A nanobody against an ABM domain-containing protein from Bacteroidota

The starting design is a nanobody (VHH) that sits against a strand of its target, an ABM domain-containing protein from Bacteroidota, and the helical stretch just before it.

Target sequence: MKPATAFPLLLAGALLAYSCSRPAGKAPAAAPQNMMIRLSEIEIEPRYLAEYTAILREESASSVRLEPGVISIYPMQQQAAPQQIRILEIYASQEAYQAHLKTPHFQKYKTSTLPMVKALRLIDMQAIDPATMPALFRKLQR

Starting nanobody: DVQLQASGGGSVQAGGSLRLSCVASQNITSFVLLGWYRQVPGSQRERVALIYGDLIAYAGSVEGRFTISRDNAKNSIYLQMNNLKPEDSAVYYCRASSQRDYWGQGTQVTVSS

Backbone model:
């Protein structure tokens, strides 16, 4: 007899319980293992702040609208130091990120804004609770 | 853990040239931003030149006189400084950024009139 019979039965039981049909209104599929999550930290020369934020607003909106693989480009600024920009970037995959870099709207953003940039860091992030992420954004839908 | 070693500073007369070098302890293609900054005592470091992918930007005060470049095979970043002016006198720092910022130790440039 295989010593793991109790473990396979427990795993099979857990899988069967999880595979039970859910009520109407199924939760969206989670895909956290493939997502690329990044926090961009950008410092902008203060005299360019208004121009930069206008360009960033256009770029973030275009990227989310035009690229199915761009889940989030969510720009933020510190209230007390608005030249300190933070962008929450979420891509469906590394391939989606590479495709994003090649788009005309991203290239235009990069070229137009580089003279305005004082400093830039790209910080790879890991979701602590990826299962809740779809529910957060759905709360903004009407 | 990344180390950046800056060199090439020195004293020159106005109108002279210097070439700064910065050698990284790892492959510089892993960085998103490479640059040179300078600082005079009592001031914040100011941006002199940046490389972001295939794009380059300069501070207005150095445009046309300074050239930033890289040599990936030597893990090195350079700043060619021509037609130097007394106001270019500063400590020059190289910087490499990806998830973290790394700074060179600085190299002094002194331009006498």
């Amino acid at each position: 007899m295989k010593p793991a019979t109790a473990f396979p039965l427990l795993l099979a039981g857990a899988l069967l319980a999880y595979s039970c049909s859910r009520p109407a209104g199924k939760a969206p599929a989670a895909a956290p293992q493939n997502m690329m999550i990044r926090l961009s930290e950008i410092e902008i020369e203060p005299r360019y702040l208004a121009e930069y934020t206008a360009i960033l607003r256009e770029e973030s909106a275009s990227s989310v609208r035009l690229e199915p693989g761009v889940i989030s480009i969510y720009p933020m600024q510190q209230q007390a130091a608005p030249q300190q920009i933070r962008i929450l970037e979420i891509y469906a995959s590394q391939e989606a990120y590479q495709a994003h870099l090649k788009t005309p709207h991203f290239q235009k953003y990069k070229t137009s804004t580089l003279p305005m940039v004082k400093a830039l860091r790209l910080i790879d992030m890991q979701a602590i609770d990826p299962a809740t992420m779809p529910a957060l954004f759905r709360k903004l839908q009407r | 853990d990344v180390q950046l070693q800056a060199s090439g500073g020195g004293s020159v007369q106005a109108g002279g040239s210097l070439r700064l070098s910065c050698v990284a302890s790892q492959n510089i293609t892993s960085f998103v931003l490479l640059g040179w900054y300078r600082q005079v005592p009592g001031s914040q470091r100011e941006r002199v030149a940046l490389i972001y992918g295939d794009l380059i930007a300069y501070a207005g005060s150095v445009e046309g006189r300074f050239t930033i470049s890289r040599d990936n095979a030597k893990n090195s970043i350079y700043l060619q400084m021509n037609n130097l002016k007394p106001e270019d006198s500063a400590v020059y720092y190289c910087r490499a950024s990806s998830q973290r910022d790394y700074w060179g130790q600085g190299t002094q440039v002194t331009v006498s009139s």

Numbering is sequential along each chain, not by an antibody scheme. The binder's CDR1 rests on target Leu120 and Leu122, and CDR2 covers Lys110, Thr111 and Leu114. CDR3 follows the target strand from Arg121 to Asp124, while the binder's framework residues Tyr37 and Arg47 hydrogen-bond to target backbone.

All structures and outcomes here come from comparing computer predictions, not from measurements. Each variant is made from and compared with the parent, the best design so far, and edits always name binder residues.

Arg95 in CDR3 only grazes target Lys118 and Ala119. Does R95W strengthen or weaken the complex? It is predicted to weaken it greatly, and no reliable binding pose emerges. Such light contacts explain little, though a bulky indole may not fit here.

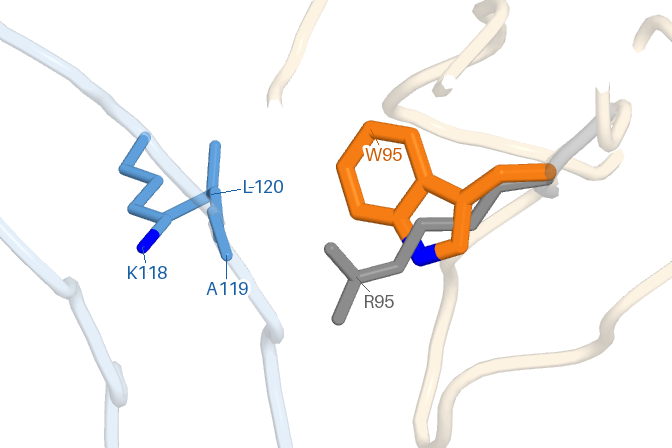
R95W laid onto the parent's pose near Lys118, Ala119 and Leu120, with the old side chain gray, the new one orange and target residues blue. Only one of the repeated predictions is pictured each time, with dashes for its possible hydrogen bonds; a bond that most other predictions lack is treated as absent in the text.

Tyr52 in CDR2 packs against target Lys110, Leu114 and Leu120. Would swapping the parent for the Y52L variant improve our hit? Yes, it is a predicted improvement and becomes the parent. Leu52 keeps both leucine contacts and trades Lys110 for Val117, suggesting that an aliphatic chain fits this hydrophobic patch better than a rigid ring.

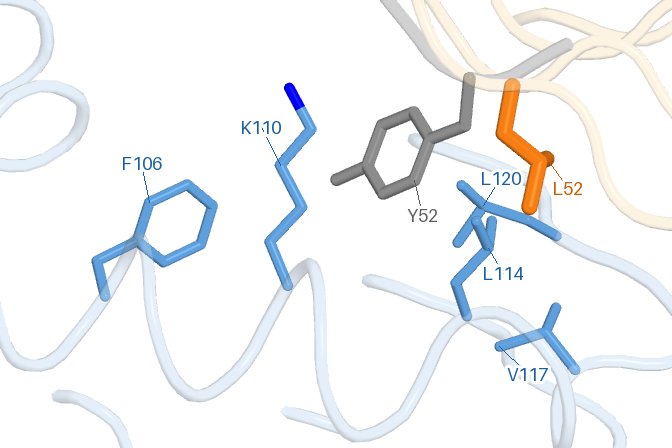
Y52L among target Lys110, Leu114, Val117 and Leu120.

Val32 in CDR1 rests on target Leu122. Is V32I likely to harm binding? Yes, the predicted harm is large. Ile32 still meets Leu122, but Leu52 loses target Val117 and Gln99 loses its hydrogen bond to the backbone of target Asp124. One extra carbon may be enough to shift the binder.

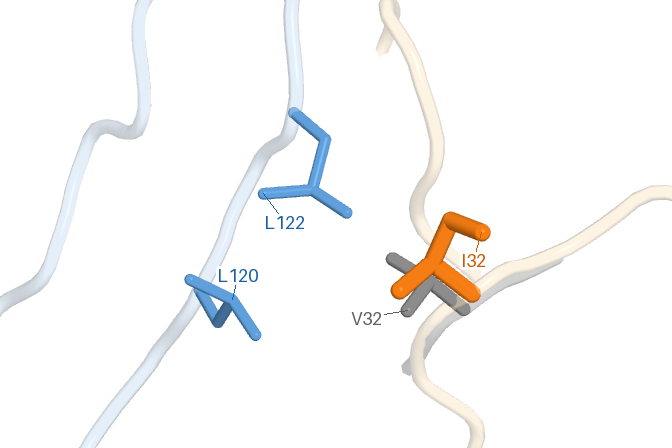
V32I beside target Leu120 and Leu122.

Asp54 in CDR2 forms a salt bridge with target Lys110. Does D54S bring stronger binding than the parent's? No, predicted binding weakens sharply. Ser54 makes no lasting target contact, and Gln99 again loses its bond to the Asp124 backbone. A short, neutral side chain probably cannot hold the lysine in this parent.

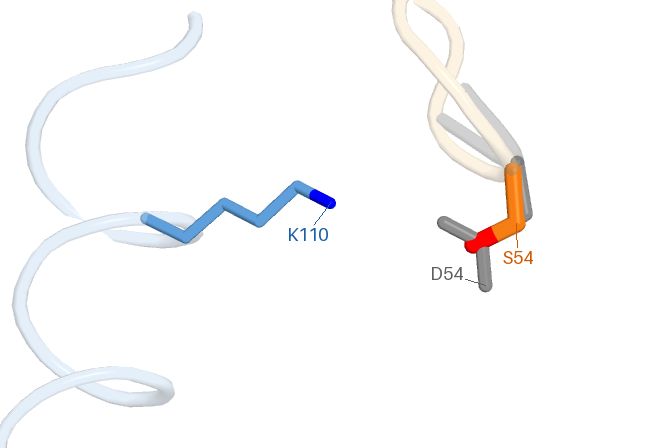
D54S near target Lys110.

Leu50 in CDR2 brushes target Val117 and Lys118. Imagine a version differing only by L50G: how would its affinity compare? Predicted affinity is far lower, with no dependable pose. Glycine may leave a cavity or loosen the strand that supports CDR2.

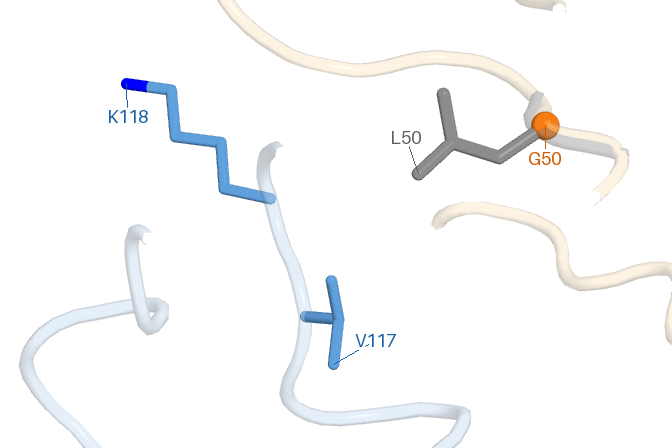
L50G laid onto the parent's pose beside target Val117 and Lys118.

Val32 rests on target Leu122, and Ser97 in CDR3 grazes Leu120 and Arg121. Gln99 bonds through its backbone to target Arg121, packs against Asp124 and hydrogen-bonds to that residue's side chain and backbone. Do V32I, S97V and Q99L together strengthen or weaken the complex? The prediction is a much weaker complex with no settled pose. V32I was costly alone, so the share of the other two is unclear.

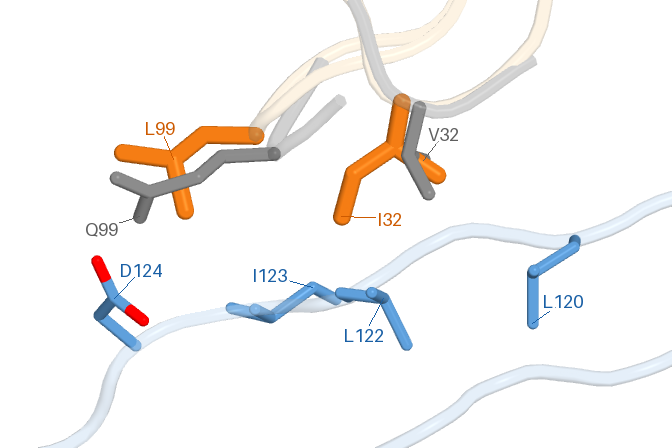
Q99L and V32I laid onto the parent's pose near target Leu120, Leu122, Ile123 and Asp124.

Gln99 holds target Asp124 and bonds to Arg121. Would the Q99S variant improve our hit? No, it is a predicted setback. Ser99 keeps the backbone bond to Arg121 but loses every contact with Asp124, probably because serine is too short to reach.

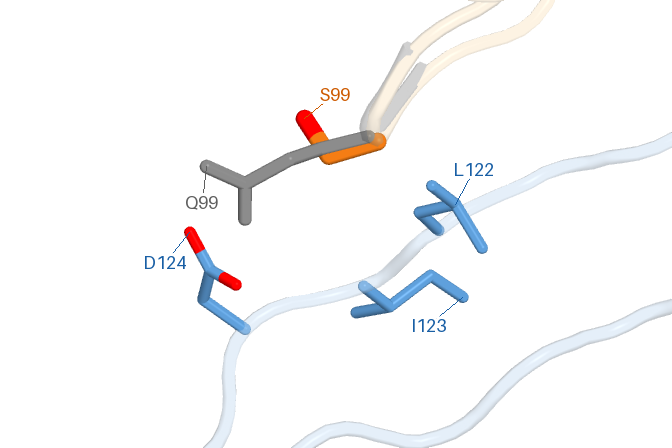
Q99S beside target Leu122, Ile123 and Asp124.

Ala57 in CDR2 packs against target Leu114, Gln99 holds Asp124, and Asp101 in CDR3 skims Arg121. Is combining A57Y, Q99E and D101Q likely to harm binding? Yes, severe harm is predicted, and no reliable pose appears. Glutamate could repel Asp124 and tyrosine could crowd Leu114, but no single edit can be blamed.

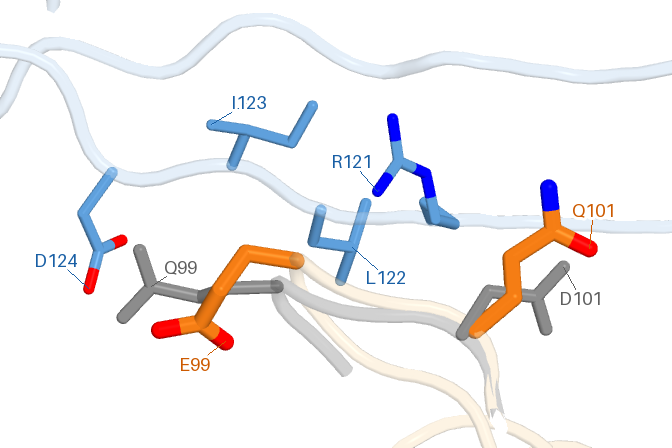
Q99E and D101Q laid onto the parent's pose along target Arg121 to Asp124.

The parent's Gln99 hydrogen-bonds twice to target Asp124. Does Q99M bring stronger binding? No, modelled binding is much weaker, and the pose becomes uncertain. Methionine has similar reach but no amide, so this position seems to need hydrogen bonding as well as length.

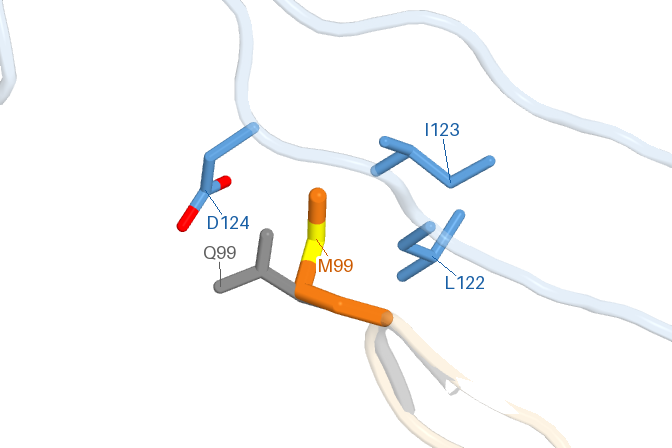
Q99M laid onto the parent's pose by target Leu122, Ile123 and Asp124.

Leu55 in CDR2 lies against target Lys110 and Leu114. How would affinity compare with L55W as the only difference? It is expected to be lower. Trp55 touches the same two residues, while Gln99 loses its bond to the Asp124 backbone. The larger ring may nudge the binder out of position.

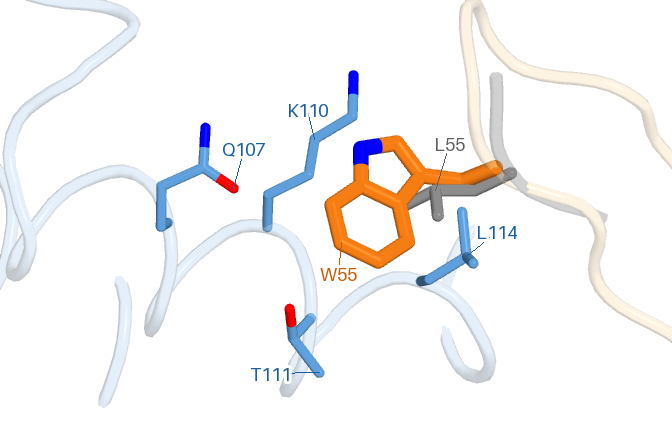
L55W near target Gln107, Lys110, Thr111 and Leu114.

Ser97 makes only glancing contact with target Leu120 and Arg121. Does S97V alone strengthen or weaken the complex? It is predicted to weaken it greatly, leaving no trustworthy pose. The contacts do not say why, but CDR3 may need a small or polar residue here to keep its shape.

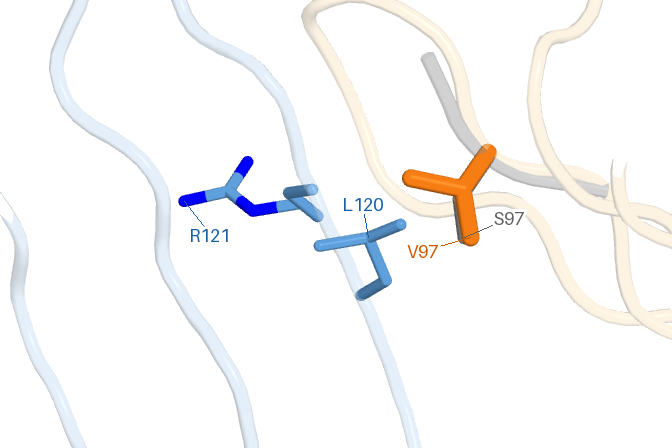
S97V laid onto the parent's pose near target Leu120 and Arg121.

Ser30 in CDR1 has no lasting target contact, Leu52 packs against target Leu114, Val117 and Leu120, and Ser98 in CDR3 pairs backbone to backbone with Leu122. Would a variant with S30G, L52R and S98H improve our hit? Yes, an improvement is predicted, and all three edits pass into the parent. Gly30 stays clear of the target, His98 keeps the backbone bond, and Arg52 lies against Lys110, Leu114 and Leu120, plausibly using its long hydrocarbon stem. No one edit can take the credit. Binder Leu55 loses Leu114 and Asp54 loses its salt bridge, so that bridge is not needed in every setting.

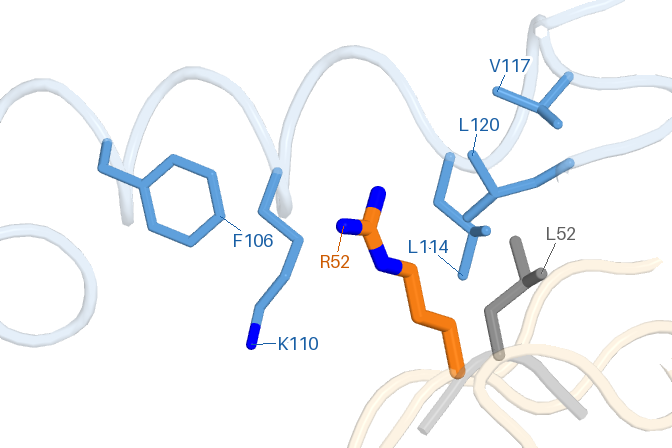
L52R among target Lys110, Leu114, Val117 and Leu120.

Val32 now touches both target Leu120 and Leu122. Is V32Y likely to harm binding? Yes, the predicted loss is large, with no credible pose. As with isoleucine, the likely cause is too little room for more than valine.

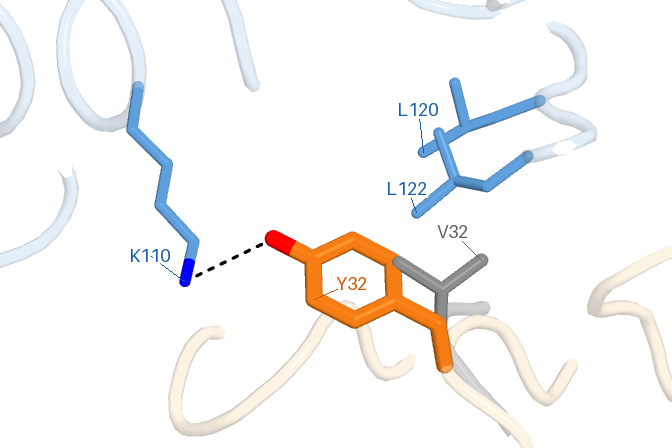
V32Y near target Lys110, Leu120 and Leu122.

Leu33 in CDR1 packs against target Ala119 and Leu120. Does L33I bring stronger binding? No, computed binding weakens. Ile33 keeps only Leu120, and binder Arg52 comes close to the like charge of target Lys110. Branching nearer the backbone probably suits this spot less well.

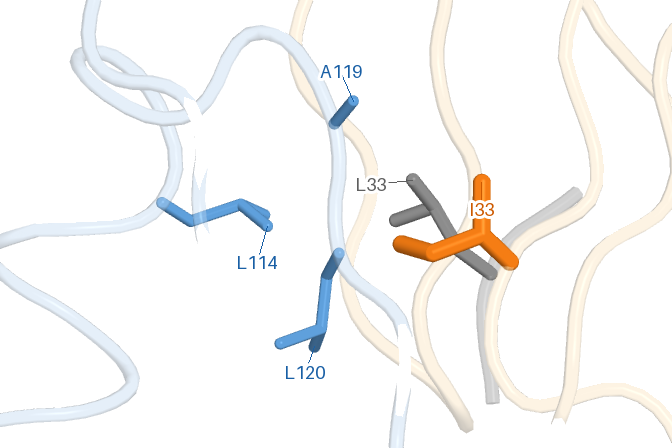
L33I beside target Leu114, Ala119 and Leu120.

Asp101 now packs against target Arg121. Imagine D101L as the only change: how would affinity compare? Predicted affinity is lower, although Leu101 keeps that contact and Ser97 gains a hydrogen bond to the backbone of target Leu120. A negative charge near the arginine may help even without a salt bridge.

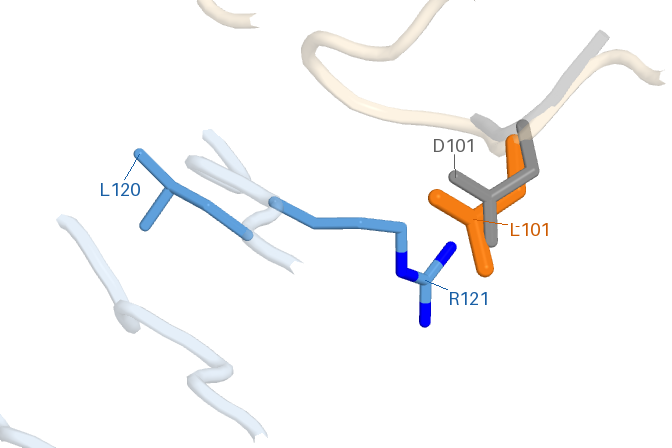
D101L near target Leu120 and Arg121.

Leu55 lies against target Lys110 and Thr111, Ala57 against Leu114, and His98 pairs with the Leu122 backbone. Do L55W, A57Y and H98I together strengthen or weaken the complex? They are predicted to weaken it greatly, with no reliable pose. Two new aromatic side chains may overcrowd CDR2, but only L55W has been tried alone, on an earlier parent.

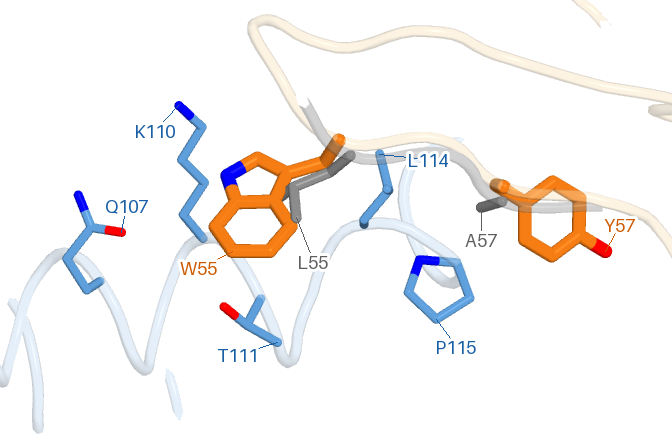
L55W and A57Y near target Lys110, Thr111, Leu114 and Pro115.

Ile56 in CDR2 hardly reaches target Leu114. Would the I56T variant improve our hit? Yes, it is a predicted improvement and becomes the parent. Thr56 touches Leu114 just as lightly, but Ala57 gains target Pro115, while Gln99 loses its backbone bond to target Arg121. The benefit may be indirect, with the smaller, polar residue letting CDR2 settle against the helix.

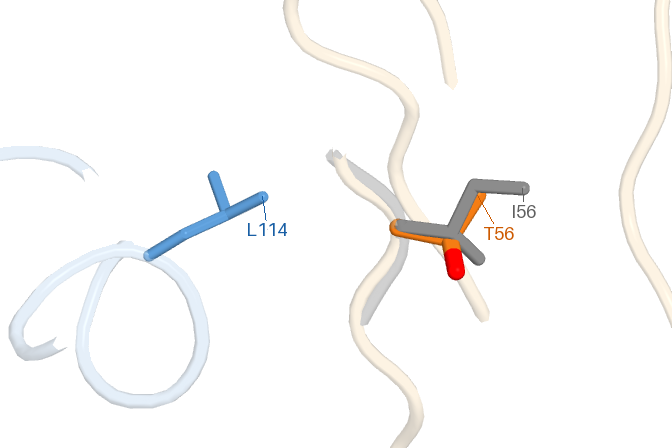
I56T beside target Leu114.

Arg52 packs against target Lys110, Leu114 and Leu120. Is R52F likely to harm binding? Yes, the predicted harm is large. Phe52 touches the same three residues, but Ala57 loses target Pro115. As with the original tyrosine, a rigid ring may fit less well than a flexible chain.

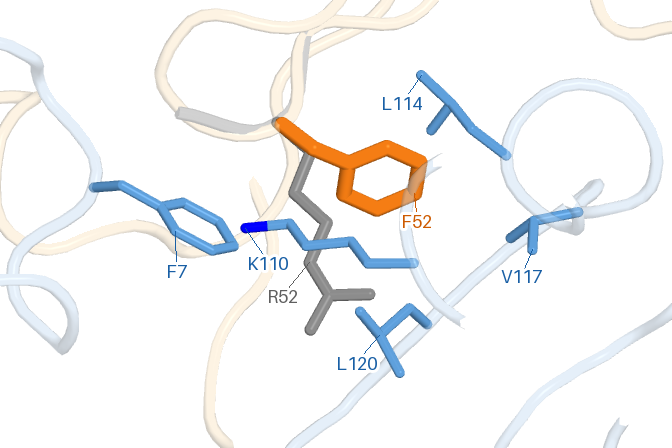
R52F, with the old binder laid onto the new pose, near target Lys110, Leu114, Val117 and Leu120.

The best design overall carries S30G, Y52R, I56T and S98H. It is predicted to bind far better than the start, and its interface is modelled with confidence.

Final nanobody: DVQLQASGGGSVQAGGSLRLSCVASQNITGFVLLGWYRQVPGSQRERVALIRGDLTAYAGSVEGRFTISRDNAKNSIYLQMNNLKPEDSAVYYCRASHQRDYWGQGTQVTVSS

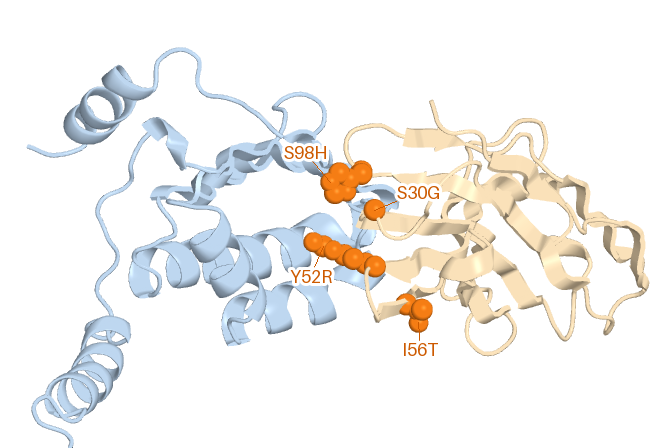
The whole final complex, with the target pale blue, the binder pale orange and side chains that differ from the start as orange spheres.

Against this target, the predictions favor close-fitting, nonaromatic side chains over the patch that runs from Lys110 and Leu114 to Leu120 and Leu122. On the binder, that means Val32, Leu33, Leu50 and Leu55, with leucine or, alongside Gly30 and His98, arginine at position 52. Thr56 is preferred to isoleucine, and the small Ala57 lies against target Leu114 and Pro115.

Along the target strand, the predictions favor polar partners: the amide of binder Gln99 for target Asp124, and binder Asp101 near target Arg121. The final model also keeps hydrogen bonds to target backbone from binder Tyr37, Arg47 and position 98. The changes to avoid are added bulk at binder positions 32 and 55, rings at 52, and hydrophobic replacements at 99 and 101. Replacing Asp54 or the lightly touching Arg95 and Ser97 also calls for care, since each edit tried there brings a large predicted loss.